# Mutating a minibinder against a phage integrase domain

The target is the N-terminal SAM-like domain of a phage integrase from *Thomasclavelia cocleata*.

Target sequence: MVFKNILNEVYYEYMEYEGKQVRGYNTIVYYENTMKNYIENSIGRMKIRFIKYKQLQDYFNELEKNKSHTTAVNAKKVIFATL

Starting minibinder: MSAEERLRRARAALDRLLAEALARIRDEDERESFEFFLDLFRSQKSPHGVYFAARLLYYSALEVFESEGIPSEEFEREYERLFERYLEDLRRAQ

Here is the predicted structure of the unmutated complex.
Amino acid sequence: MVFKNILNEVYYEYMEYEGKQVRGYNTIVYYENTMKNYIENSIGRMKIRFIKYKQLQDYFNELEKNKSHTTAVNAKKVIFATL
Amino acid sequence: MSAEERLRRARAALDRLLAEALARIRDEDERESFEFFLDLFRSQKSPHGVYFAARLLYYSALEVFESEGIPSEEFEREYERLFERYLEDLRRAQ
């Protein structure tokens, strides 16, 4: 199988195809920091075929509780930009 | 027929193929995930968003079909044909 099946790889491919071409420098830095700090070692390792509304909502709720509302909003923006 | 109309029809053909793939998925969790991403595909407002979402669904479908033992050869053939047509219609619309 050529295409990797986890959310992290969807993000990396999005950035290669479109994200770096259409986003400004500050937005790219923000996306990459958010990926590194909150997504890459958590929901980003989850297989796409098991991601649905519940998994995303549970993840955002956990971030809001354990980190902050702002962190949850930022993670949501990055994840849905790639979807 | 206008370039925009050709692009809309090409997108609709992809939608139909992907909806047929959804109907073949037996596992409830995999089916719900595919449906979630199909909803996102249908919500795309830009042709490039459609392109990326369709490709994601294609590879997701291939993985699901493999895990469930569902033959994928016809789906692969039809996807390649429809996706190439979508890309060509997109180029012509620019």

Every structure and binding outcome here comes from prediction, and nothing was measured in the lab.

## F36Y+Q44E+E66Q

This mutant was predicted to be harmful relative to the starting design. It added a hydroxyl in the binder's second helix, put a negative charge in a loop and removed one from the third helix. Neither design settled into a reliable position on the target, so contacts could not explain the result. The starting design remained the running best.

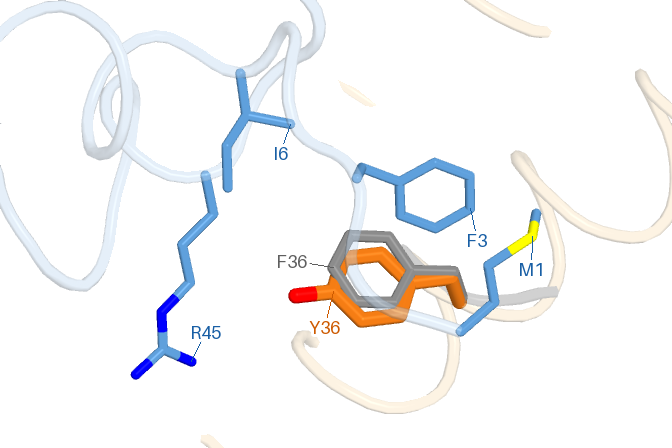
F36Y near target M1, F3, I6 and R45, with the old binder overlaid on the new pose; close-ups show old side chains in gray, new ones in orange and target residues in blue. Here and below, any dashes link polar atoms that lie close in one sampled model; the text goes by what most predictions agree on, which may be fewer bonds.

## F52L

Replacing the ring of F52, in the binder's third helix, with leucine was predicted to be deleterious. The position stayed hydrophobic but lost some bulk. The binder's placement was uncertain before and after, leaving no contacts to compare.

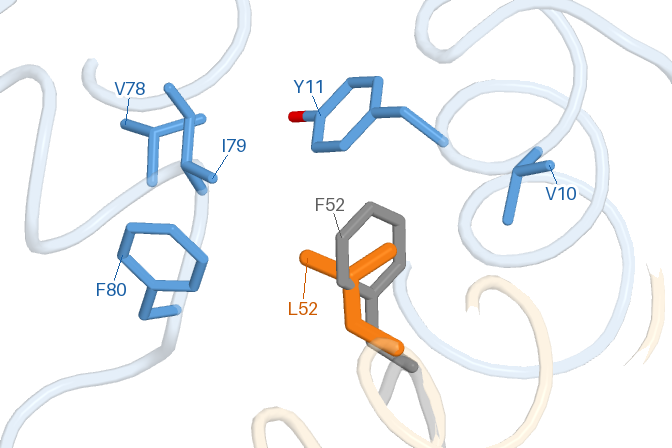
F52L with target V10, Y11, I79 and F80, the old binder overlaid on the new pose.

## F52D

Aspartate at the same position was also predicted to be harmful. Again, no dependable pose emerged. With both a smaller hydrophobic residue and a charged one faring worse, the ring itself may have mattered.

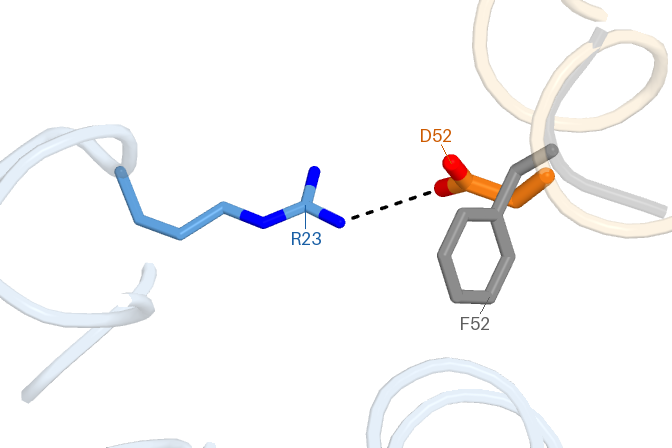
F52D beside target R23, with the old binder laid onto the new pose.

## Y59D

The prediction for Y59D was deleterious. It traded a large aromatic side chain in the third helix for a short acid, but without a trustworthy model of either complex, the cause remained open.

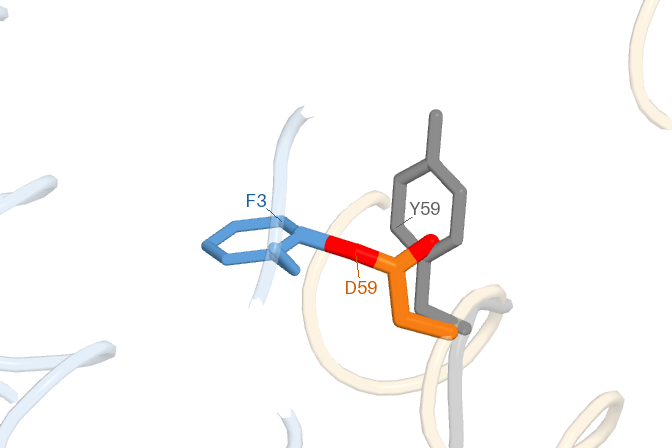
Y59D shown with target F3.

## L56S

L56S was predicted to be neutral. Where the starting design had no clear docking position, the mutant's serine, in the third helix, hydrogen bonded to target N5, including through backbone. These polar contacts brought no overall advantage, and leucine stayed.

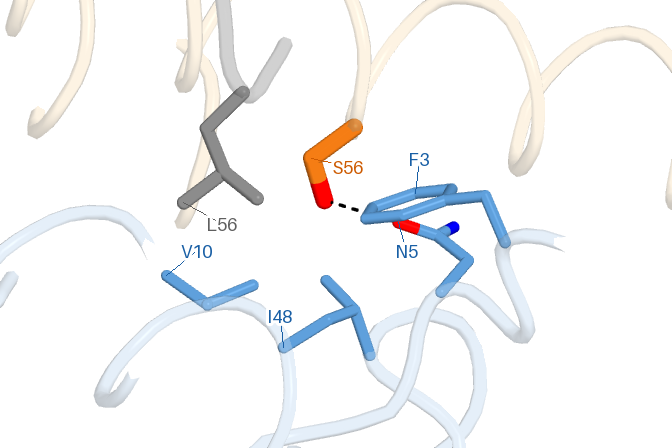
L56S among target F3, N5, V10 and I48.

## F52N+S60E+E63N

Together, these third-helix mutations were predicted to be harmful. The binder still lacked a convincing pose. Removing the F52 ring had gone badly before, but here its effect could not be separated from the changes in charge at positions 60 and 63.

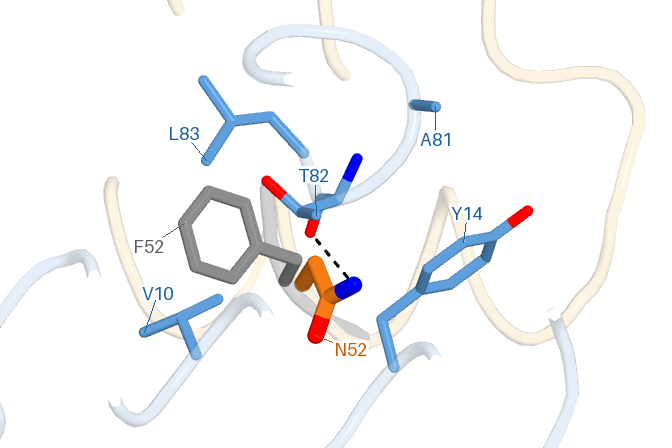
F52N with target V10, Y14, A81, T82 and L83, the old binder overlaid on the new pose.

## F37L

F37L, in the second helix, was predicted to be beneficial and became the running best. The binder now had a defined pose, although L37 itself only grazed target I48 and L83. So little contact hardly explains the gain. Perhaps the smaller side chain let its neighbours settle against the target.

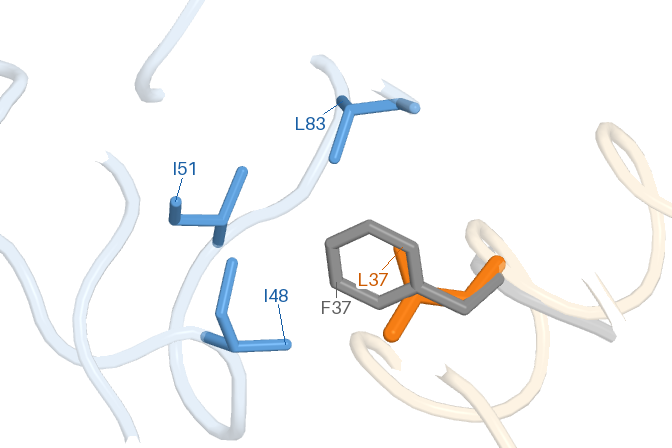
F37L near target I48, I51 and L83.

## F36L

The same substitution one residue earlier was predicted to be strongly deleterious. In the running best, binder F36 lay against target I51, K52, Y53, L56, F80 and L83. With leucine, the pose became unreliable. A plausible reading is that leucine covered this largely hydrophobic patch less well and had no polar group to offer in exchange.

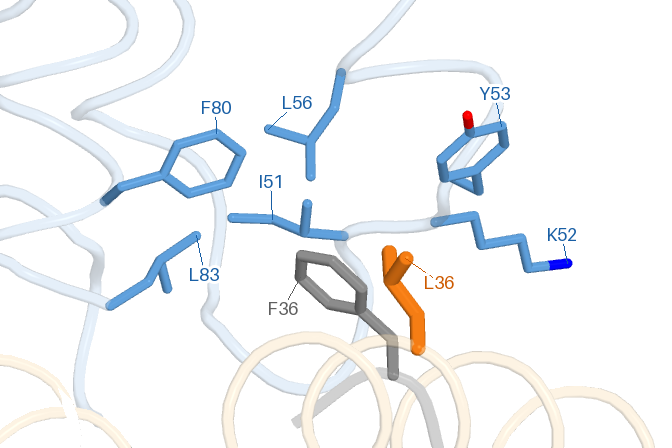
F36L with target I51, K52, Y53, L56, F80 and L83.

## E30D+S33Q+F36D

This set of second-helix mutations was predicted to be helpful, and all were carried forward. Binder D30 kept the salt bridge to target R49 but gave up glutamate's packing against R49 and F50. Q33, like serine, hydrogen bonded to the backbone of target I48, R49 and I51. D36 left much of the hydrophobic patch, staying against target K52 and Y53 and adding a hydrogen bond to the Y53 backbone.

The pose shifted as well. Binder H48 gained packing and a hydrogen bond with target Y14, and binder L40 met target Y53. Binder L40 and L56 left target L83, and D29 lost its salt bridge to target K52. No single mutation could be credited, but position 36 evidently did not need a ring in this arrangement.

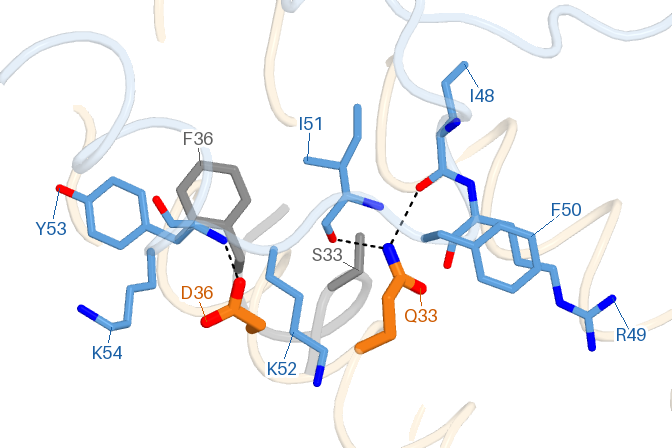
S33Q and F36D alongside target I48, R49, F50, I51, K52 and Y53.

## H48Y

Tyrosine in place of binder H48 was predicted to be very harmful. The histidine, in the third helix, had hydrogen bonded to target Y14 and rested against Y14 and E18. The mutant had no credible pose. Tyrosine is longer and carries its polar group farther out, so it probably could not reproduce that fit.

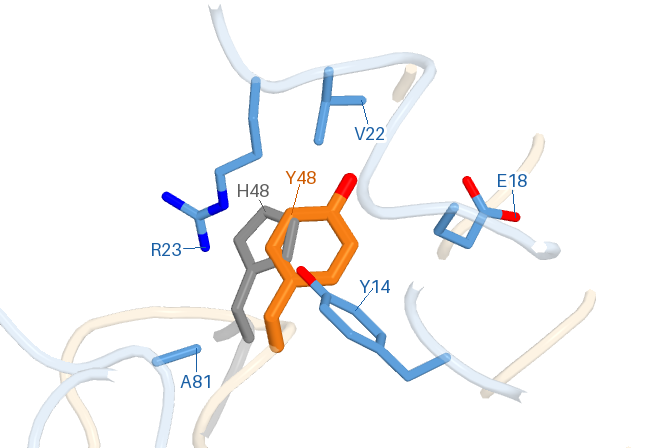
H48Y with target Y14, E18, V22 and R23.

## D30E

Restoring glutamate at binder position 30 was predicted to be severely deleterious. D30 had formed a salt bridge with target R49, and lengthening it by one methylene left the binder's placement in doubt. Yet glutamate had made that same bridge earlier. The preference for aspartate therefore seemed to depend on the shifted pose or the neighbouring mutations.

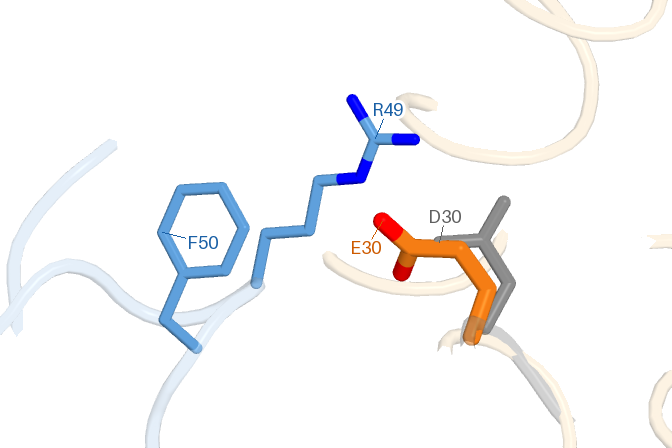
D30E beside target R49 and F50, with the mutant laid onto the earlier design's pose.

## S60V

S60V was predicted to be beneficial, giving a new running best. Serine, in the third helix, had only brushed target I48 and R49, whereas valine packed against I48. A branched hydrophobic side chain is a natural partner for isoleucine, which likely accounted for the gain. Binder L37 also reached target K52 and E63 reached target F3, while Q33 stopped packing on target R49 and Y59 left target V10.

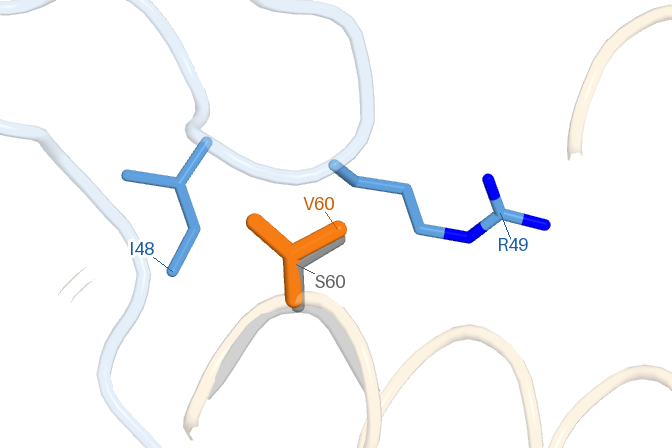
S60V next to target I48 and R49.

## Q33S

Returning binder position 33 to serine was predicted to be helpful, and the mutation was kept. Glutamine had hydrogen bonded to the backbone of target I48, R49 and I51 and leaned on F50. Serine retained the bond to I51 and turned to target K52 for both hydrogen bonding and packing.

Elsewhere, binder G49 gained a backbone-to-backbone hydrogen bond with target A81, E32 met target K52 and V60 met target R49. The new contacts of L37 and E63 disappeared, as did that of L40 with target Y53. The shorter side chain may have seated the binder better, and glutamine may never have contributed to the earlier combined gain.

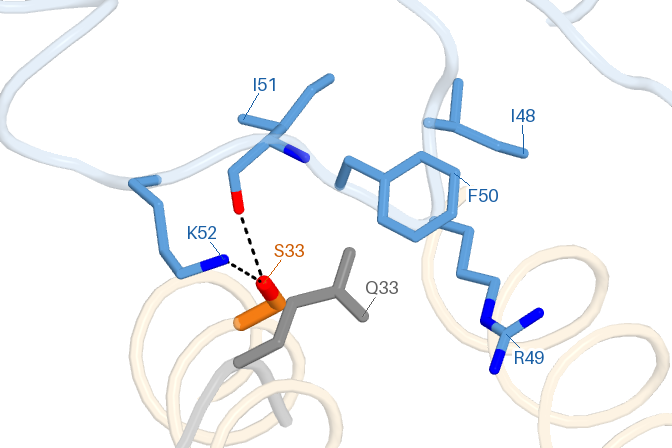
Q33S with target I48, R49, F50, I51 and K52.

## G49D

The predicted effect of G49D was strongly harmful. Glycine, in the binder's third helix, had hydrogen bonded backbone to backbone with target A81, which aspartate merely skimmed. Binder H48 also lost its hydrogen bond to target Y14, F52 moved from target L7 to Y14, and L90 left target E18. Such a close backbone approach probably left no room for aspartate's side chain.

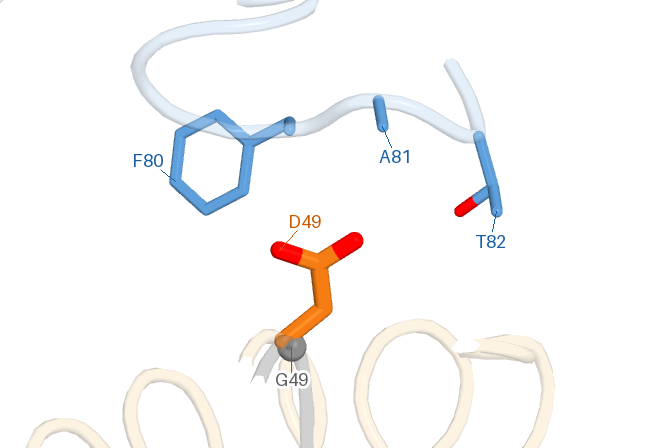
G49D near target F80, A81 and T82.

## A53S

A53S was predicted to be deleterious. Neither residue at this third-helix position touched the target consistently, and binder E63 even gained a hydrogen bond to target N5, so the contacts did not explain the loss. Serine favors helices less than alanine does and may have unsettled the binder itself.

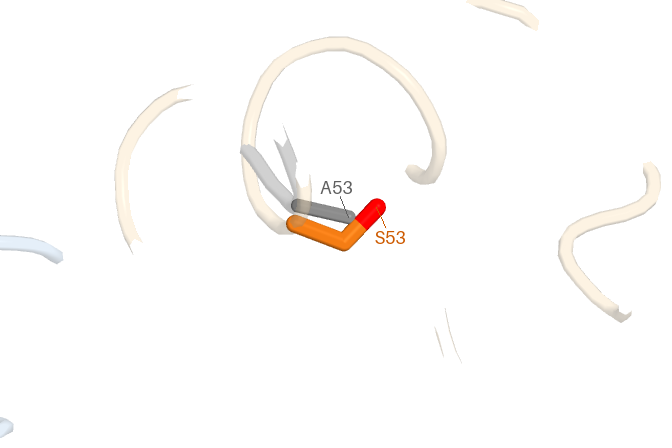
A53S, with no target residue close enough to be drawn.

## Y51R

Arginine at binder position 51 was predicted to be highly deleterious. Like the tyrosine it replaced in the third helix, it packed against target Y14 and E18, and it added a salt bridge to E18. However, binder H48 lost its hold on Y14, and S33 lost its bond to the backbone of target I51, although L40 regained target Y53. The flat ring may have supported the surrounding interface in a way that a flexible, charged chain could not.

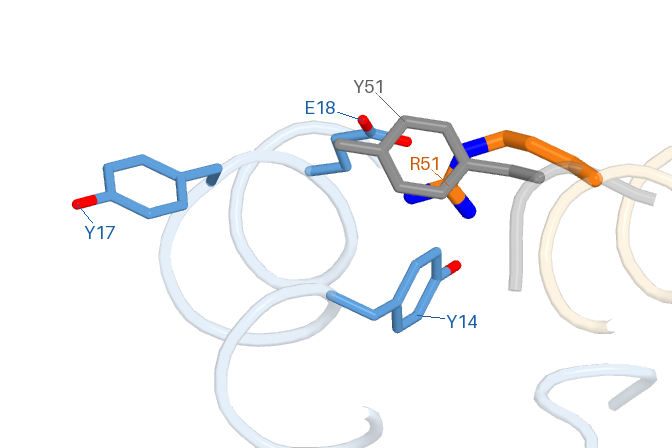
Y51R with target Y14, Y17 and E18.

## H48Y with V60 and S33

In this background, H48Y was again predicted to be very harmful. Histidine had hydrogen bonded to target Y14 and packed against Y14, E18 and V22, while tyrosine lay against only V22 and R23. Binder L90 and Q94 lost target E18, and S33 lost the backbone of target I51. This supported the idea that the longer ring did not fit histidine's place.

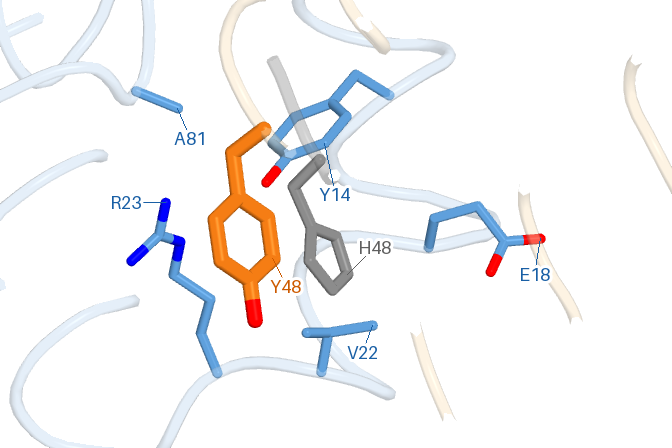
H48Y in this background, with target Y14, E18, V22 and R23.

## The best design

The best design overall carried E30D+F36D+F37L+S60V. It was predicted to bind far better than the starting design, with a confidently modelled interface.

Final sequence: MSAEERLRRARAALDRLLAEALARIRDEDDRESFEDLLDLFRSQKSPHGVYFAARLLYYVALEVFESEGIPSEEFEREYERLFERYLEDLRRAQ

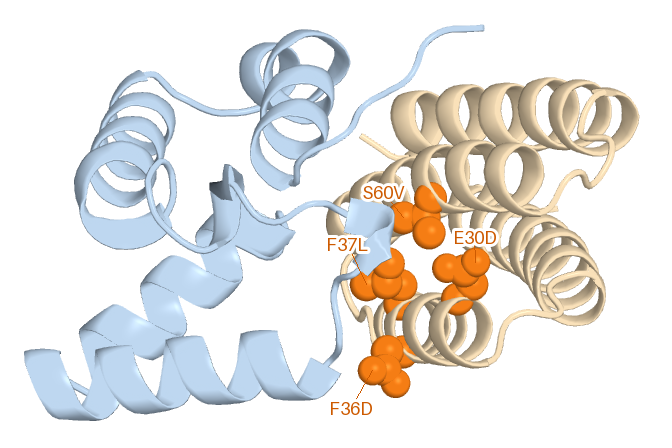
The whole final complex, with the target in pale blue, the binder in pale orange and side chains that differ from the start as orange spheres.

## What this target wants from a binder

The predictions favor a helix that presents aromatic and hydrophobic side chains to the target. Binder F52 lay among target L7, V10, Y11, I79, F80 and A81, and Y51 covered target Y14 and E18. Binder L56 and V60 met target I48, while Y59 and L62 met target F3. Beside these, the models favor histidine at binder position 48 to hydrogen bond with target Y14, and glycine at 49 for a close approach to target A81.

The neighbouring helix did best with short polar residues: D30 for target R49, S33 for target K52 and the I51 backbone, and D36 for the Y53 backbone, though D36 was only tried in combination. Leucine was preferred to phenylalanine at binder position 37. Salt bridges from binder R55 to target E13 and from R91 to target E18 also appeared, but their value was not tested.

In the final arrangement, the predictions argue against longer side chains at binder positions 30, 33, 48 and 49, and against serine at 53. They also discourage giving up the binder's rings at 51, 52 and 59, though the last two were changed only before a pose was established. Even a new salt bridge did not pay when nearby packing and hydrogen bonds were lost with it.